# Designing a minibinder for a DUF2087 protein

The target is a DUF2087 domain-containing protein from Clostridia.

Target sequence: MLFERGLAMIKDKYKVTKEESEKVFINYFKVENGNEILSTLPSKEKKKVIVLKYIMKNFEASKKYDYKQINRKLKEIYSDYATIRRHLIDYGFMERTRDCKYYWVNERM

Starting binder: MTLEEVREMLKPYMSKNDLDRFSNAVSVWKHRNGKEEVTMEEIVYLMDLFDPADDGTLEYYKNQ

Computed backbone of the complex, before any changes:
């Protein structure tokens, strides 16, 4: 996979402290009906990584998700789920088929 | 302190927008930590993490 270099770079550059994580949650999330919903996608790389790491908790490492399944899961967290889906691929958290029909967790992360 | 009590305490010192944003920050933090109320020490901690300029940058990002 060509993501090995991207994964190593992300791990090396984006070490996250507890305080940094809490700051992102209190400033970028809201709670609706007991669920944590993303209000705004951060533009800064480190904050974005924190958000994406949180979102990845909704996915099982051994499972392949079709386009409908991944969109349904992401829509529960943020209304612009297409942007989140793109970022999950771009930051190396997930992989997909060339035709974008199937998605799965990048286990090297 | 309840969230209502926190809001009443801070109301004289914050704009309505900042108070609403800080109320959300307290609410999110309470949810993540499984708490019904917050202590004054926790409120001070949350004030240090709260960034009203960061919340106010949503329109900035949309315009870039």
């Amino acid at each position: 996979m060509l993501f090995e270099r991207g994964l190593a770079m992300i791990k090396d550059k984006y070490k996250v402290t507890k305080e940094e994580s809490e700051k992102v949650f209190i400033n970028y999330f809201k709670v609706e009906n007991g669920n944590e919903i993303l209000s705004t996608l951060p533009s800064k790389e480190k904050k974005k990584v924190i958000v994406l790491k949180y979102i990845m908790k909704n996915f099982e490492a051994s499972k392949k998700y079709d386009y409908k399944q991944i969109n349904r899961k992401l829509k529960e967290i943020y209304s612009d789920y297409a942007t989140i889906r793109r970022h999950l691929i771009d930051y190396g958290f997930m992989e997909r088929t060339r035709d974008c029909k199937y998605y799965w967790v990048n286990e090297r992360m | 302190m309840t969230l209502e009590e926190v809001r009443e305490m801070l109301k004289p010192y914050m704009s309505k927008n900042d108070l609403d944003r800080f109320s959300n920050a307290v609410s999110v933090w309470k949810h993540r930590n499984g708490k019904e109320e917050v202590t004054m020490e926790e409120i001070v901690y949350l004030m240090d993490l709260f960034d009203p300029a960061d919340d106010g940058t949503l329109e900035y990002y949309k315009n870039q």

All structures and binding outcomes here are computed predictions, and none has been tested by experiment.

## The faces of binder helices 2 and 3

The first mutant is R32H/Y61S. The predicted verdict: neutral. In helix 2, binder Arg32 rests on target Phe25 and forms a salt bridge with Glu36. Histidine trades that bridge for hydrogen bonds and also reaches target Tyr54, while binder Leu49 and Asp51 lose their backbone hydrogen bonds to target Asn27. These differences may cancel. Position 61, in helix 4, makes no lasting contact, and the starting design stays.

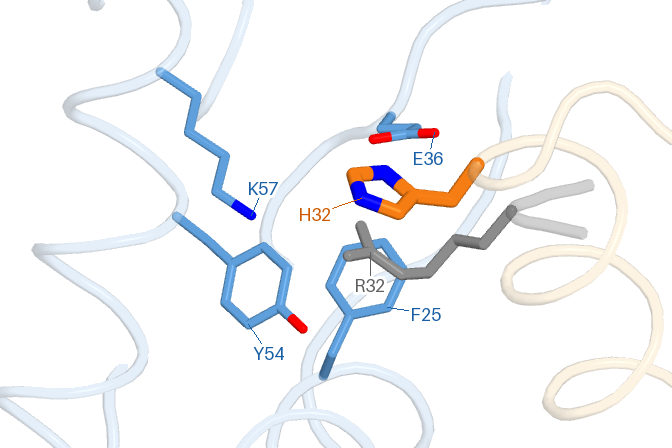
R32H beside target Phe25, Glu36, Tyr54 and Lys57, with the old side chain gray, the new one orange and target residues blue. Only one of the repeated predictions is pictured each time, with dashes for its possible hydrogen bonds; a bond that most other predictions lack is treated as absent in the text.

For predicted binding, Y45E/L58Q is about neutral and is not adopted. Binder Tyr45, in helix 3, hydrogen-bonds to target Glu22, whereas Leu58 in helix 4 has no steady partner. Glutamate at 45 might be expected to repel Glu22, but the mutant's placement is too uncertain to explain the tie.

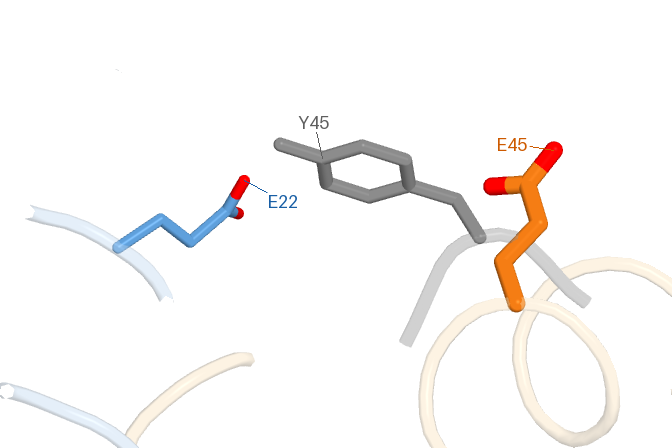
Y45E near target Glu22.

Next to the starting design, R32T/L49E is predicted to bind worse. Binder Leu49, in helix 3, lies against target Glu19, Glu22 and Ile26. A carboxylate there could face two acids and a hydrophobic side chain, while threonine at 32 cannot form the salt bridge. Either could be responsible, and no reliable bound structure emerges.

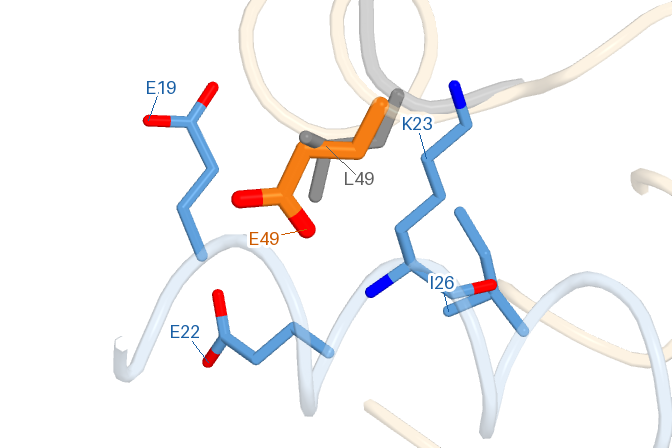
L49E, laid onto the earlier design's pose, with target Glu19, Glu22, Lys23 and Ile26.

After A25V/L49V/D51V, the modeled interface is plausibly less stable. Binder Ala25 and Leu49 both touch target Ile26, and Asp51, in the loop after helix 3, hydrogen-bonds through the backbone to target Asn27. Valine adds bulk at 25, shortens the reach at 49 and removes the charge at 51. With the docking uncertain, we cannot tell which matters.

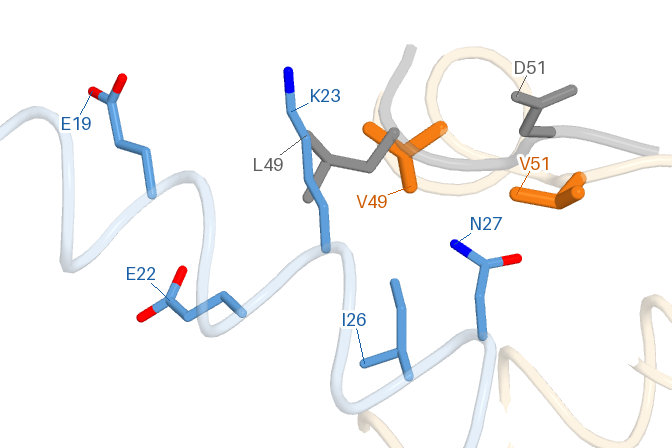
L49V and D51V with target Glu19, Glu22, Lys23, Ile26 and Asn27.

With the starting design still the baseline, N24L/V28I/Y61W lowers predicted affinity. Binder Asn24 hydrogen-bonds to the backbone of target Phe29, which a leucine side chain cannot do. Binder Val28 nestles among target Phe25, Ile26, Lys30 and Val31, where isoleucine may be too large. Tyr61 has no contact to lose. These remain inferences, because the new contacts cannot be modeled with confidence.

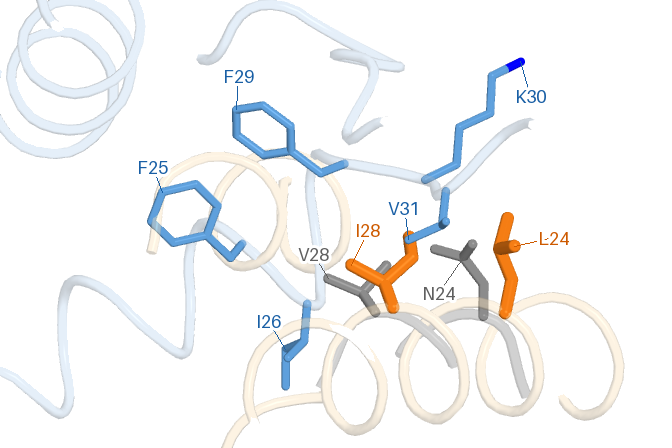
V28I and N24L, laid onto the earlier design's pose, with target Phe25, Ile26, Phe29, Lys30 and Val31.

The computed effect of L46A/L49M on binding is detrimental. Both binder leucines cover target Ile26. Alanine offers less hydrophobic surface and methionine is more flexible, so together they may loosen that cover, though the resulting arrangement is unresolved.

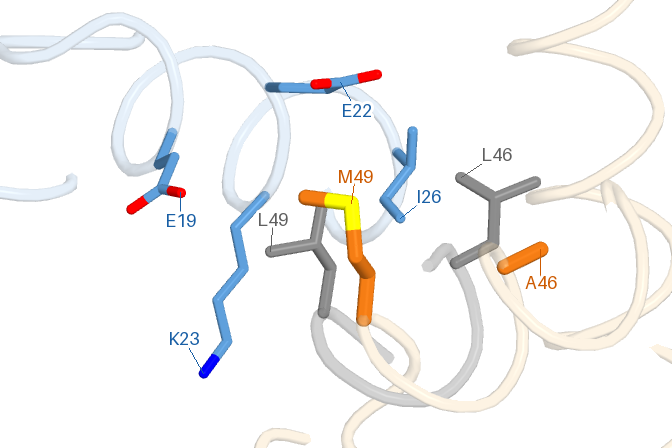
L49M and L46A with target Glu19, Glu22, Lys23 and Ile26.

## The rim of the interface and the loop after helix 3

Now consider S27E/I43V. The predicted verdict: a gain. Binder position 27, in helix 2, only grazes target Val31 as either serine or glutamate, and position 43, in helix 3, has no steady contact. Binder Val28 even loses its packing against Val31, so the contacts do not explain the improvement. This mutant becomes the best design so far.

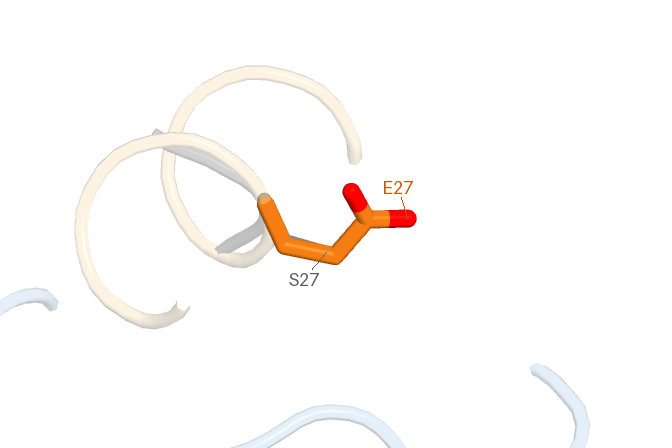
S27E, with no target residue close enough to be drawn.

For predicted binding, H31S/F50W is strongly detrimental. Binder His31, in helix 2, lies against target Val31, Gly34 and Glu36, and here hydrogen-bonds to Glu36 and the Gly34 backbone. Serine is probably too short to span these partners. Binder Phe50, in the loop, merely brushes target Ile26 and Asn27. The mutant has no dependable binding geometry, and the tryptophan may share the responsibility.

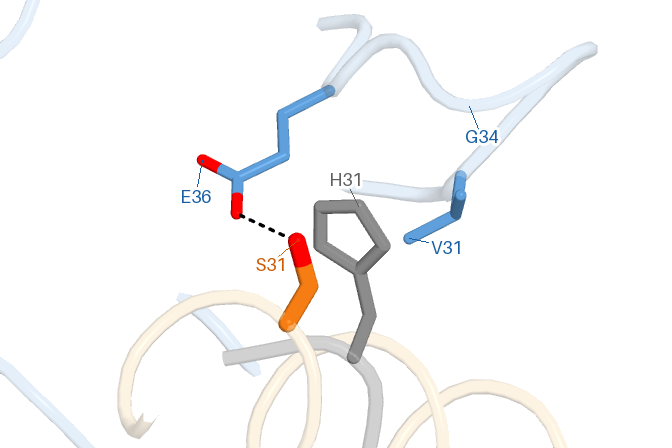
H31S with target Val31, Gly34 and Glu36.

Next to the best design so far, R32Y/D51T is predicted to bind worse. Tyrosine cannot reproduce the salt bridge from binder Arg32 to target Glu36, and may be too bulky to substitute as histidine does. Threonine at 51, like valine earlier, is uncharged and branched near the backbone, which could disturb the loop's bond to target Asn27. The model is too uncertain to confirm either idea.

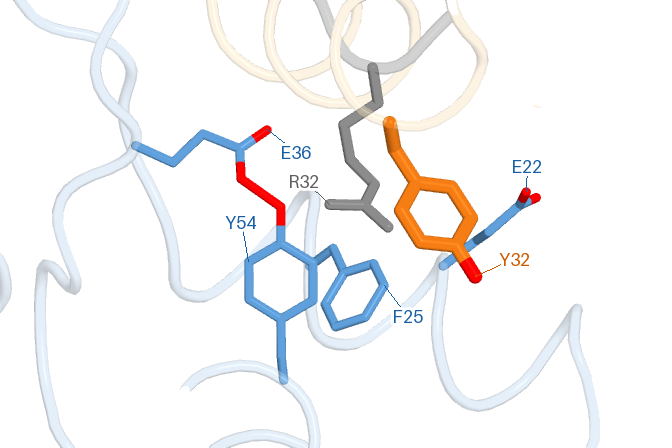
R32Y with target Glu22, Phe25, Glu36 and Tyr54.

After F50Y/E59D, the modeled interface is plausibly less stable. Binder Phe50 has only marginal contact with the target, as does Glu59 in helix 4, near target Ser39 and Thr40. Both changes are conservative, yet the binder can no longer be placed reliably. The old contacts offer no explanation.

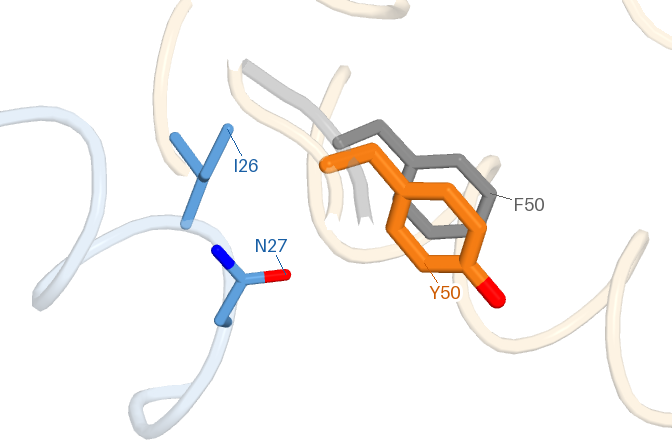
F50Y near target Ile26 and Asn27.

With the best design so far as the baseline, L46I/D51E raises predicted affinity. Binder Glu51 keeps the backbone hydrogen bond to target Asn27, and its longer side chain adds salt bridges to target Lys23 and Lys47 and a hydrogen bond to Tyr28. It takes over Tyr28 and Lys47 from binder Asp54, which loses those contacts. Since Ile46 touches target Ile26 less than leucine did, Glu51 is the likelier source of the gain, although it is not tested alone. Both changes carry forward.

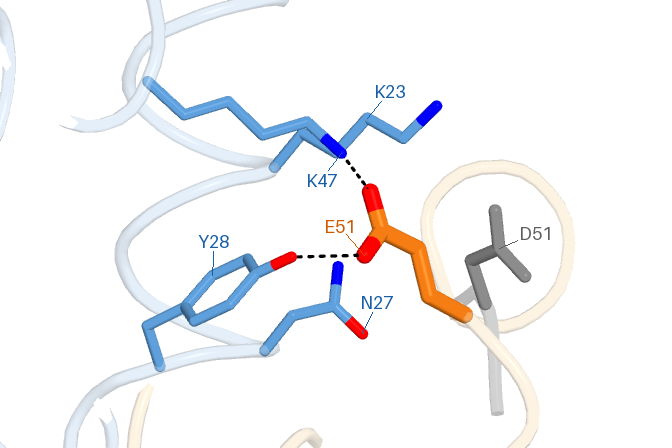
D51E with target Lys23, Asn27, Tyr28 and Lys47.

The computed effect of E4Q/M47L/P52G on binding is favorable, and all three changes are kept. These binder positions lie in helix 1, helix 3 and the loop, and none contacts the target steadily before or after. Glycine might let the loop relax beside Glu51, but the contacts give no evidence for that.

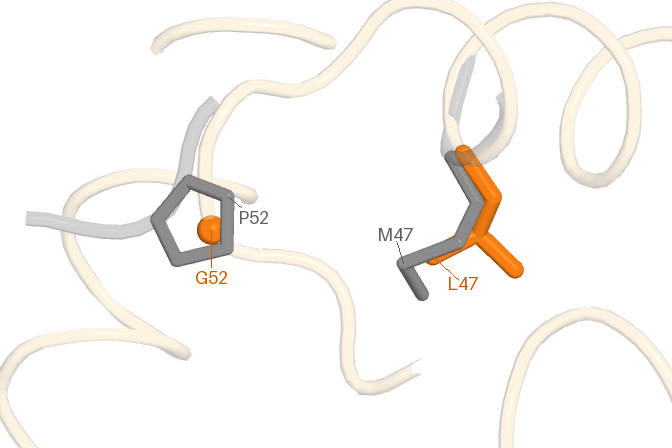
P52G and M47L, with no target residue close enough to be drawn.

## Helix 2 and the surroundings of Leu49

Take R21N/N33H/L49V. The predicted verdict: a large loss. In helix 2, binder Arg21 and Asn33 only skim target Asn27 and Glu22, respectively. Binder Leu49 now packs against target Glu19, Lys23 and Ile26, and valine may fall short of them. Every mutant replacing Leu49 has fared worse, though always with other changes and, as here, without a trustworthy structure.

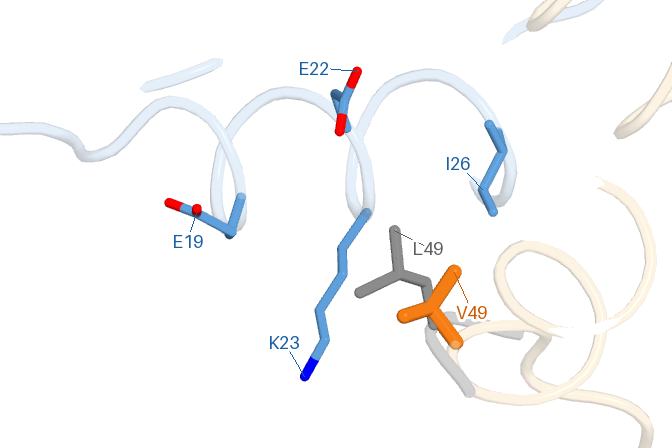
L49V with target Glu19, Glu22, Lys23 and Ile26.

For predicted binding, R21Q/R32A is strongly detrimental. Binder Ala32 still touches target Phe25 but loses the salt bridge to Glu36, and Gln21 gives up a faint contact with target Asn27. Binder Glu51 also lets go of target Tyr28. Bonds gained from binder His31 to target Glu36 and from Glu51 to target Lys23 apparently do not compensate. The missing partner for Glu36 at position 32 is a plausible cause, but removing the charge at 21 may also count.

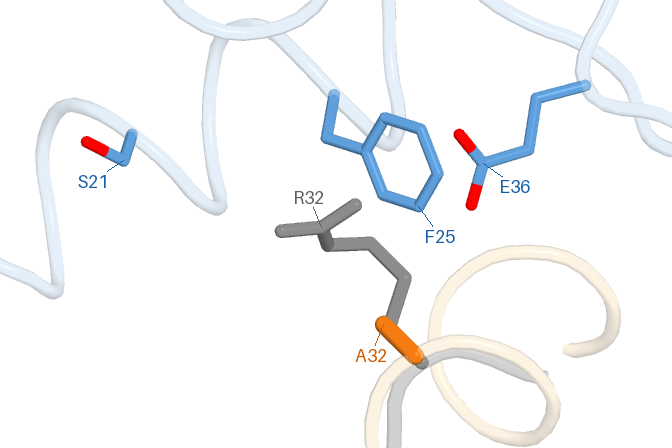
R32A with target Ser21, Phe25 and Glu36.

Next to the best design so far, D18K/D48E is predicted to bind about equally well and is not kept. Binder Asp48, in helix 3, sits close to the like charge of target Glu19, while Glu48 has no steady contact. Position 18, in helix 2, stays out of the interface. Binder His31 exchanges packing on target Gly34 for hydrogen bonds to its backbone and to Glu36. The tie suggests that the repulsion at 48 costs little.

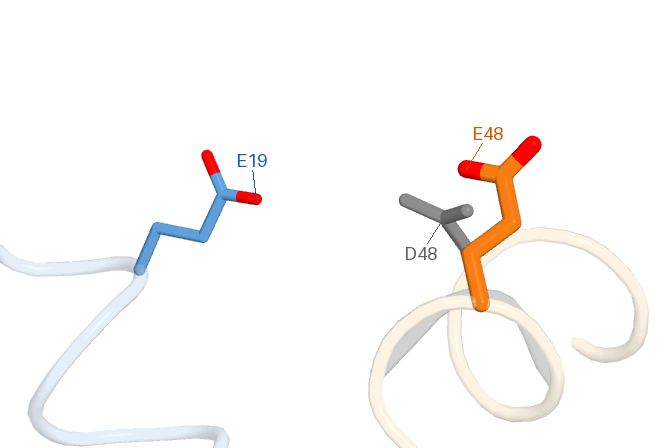
D48E near target Glu19.

After M9L/R21K, the modeled interface is plausibly as stable as before, so the design stays unchanged. Binder position 9, in helix 1, is not in contact, and Lys21 drops the light touch on target Asn27. That touch seems dispensable. Lysine does preserve the positive charge, unlike asparagine and glutamine, but those came with changes at important contacts, so the role of the charge remains open.

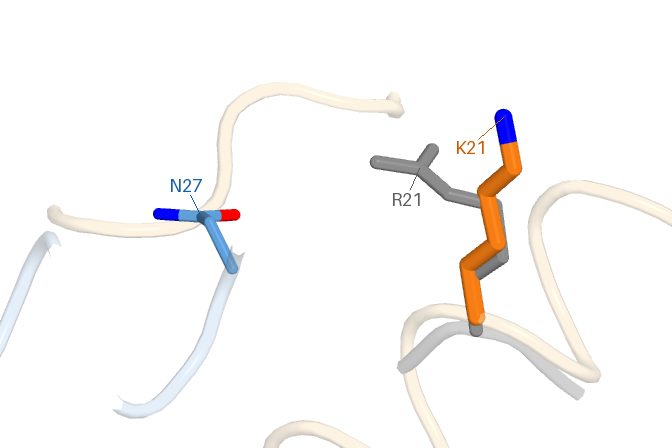
R21K near target Asn27.

With the best design so far as the baseline, L10A/F50W leaves predicted affinity about level and is not adopted. Binder position 10, in helix 1, makes no steady contact, and Trp50 brushes target Ile26 and Asn27 just as phenylalanine does. Binder His31 again shifts from packing on target Gly34 toward hydrogen bonding. Tolerance of tryptophan here points to H31S as the main problem in H31S/F50W, although the surrounding sequence has since changed.

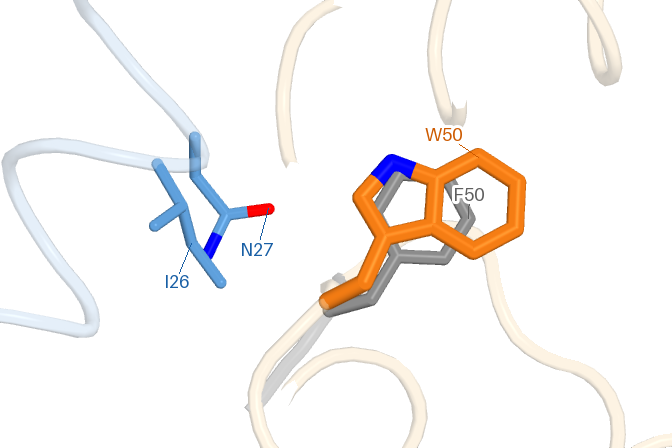
F50W near target Ile26 and Asn27.

## The whole interface

The best design overall is E4Q/S27E/I43V/L46I/M47L/D51E/P52G. It is predicted to bind far better than the starting design, and its interface is modeled with confidence.

Final binder: MTLQEVREMLKPYMSKNDLDRFSNAVEVWKHRNGKEEVTMEEVVYILDLFEGADDGTLEYYKNQ

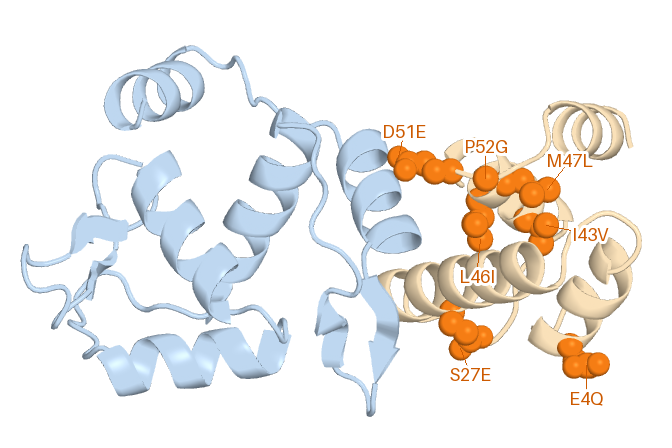
The final complex, with the target pale blue, the binder pale orange and the side chains that differ from the start as orange spheres.

The predictions favor a hydrophobic center over target Phe25 and Ile26, built from binder Ala25, Val28, Trp29 and Leu49. Around it, they favor side chains able to hydrogen-bond: binder Asn24 to the backbone of target Phe29, and His31 beside target Gly34 and Glu36. Binder Tyr45 bonds to target Glu22, though it appears less essential.

Charged partners flank this center. Target Glu36 is best met by arginine at binder position 32, with histidine apparently tolerated. At binder position 51, the models favor glutamate, which in the final design touches target Lys23, bonds to Asn27 and Tyr28, and pairs with Lys47.

The predictions argue against replacing Leu49, shrinking His31, adding bulk at 25 or 28, and using alanine, threonine or tyrosine at 32 or valine or threonine at 51. Each warning rests on mutants with several changes, so it is a lead to test singly. Positions with little or no target contact also deserve attention, since some of the predicted gains arise there.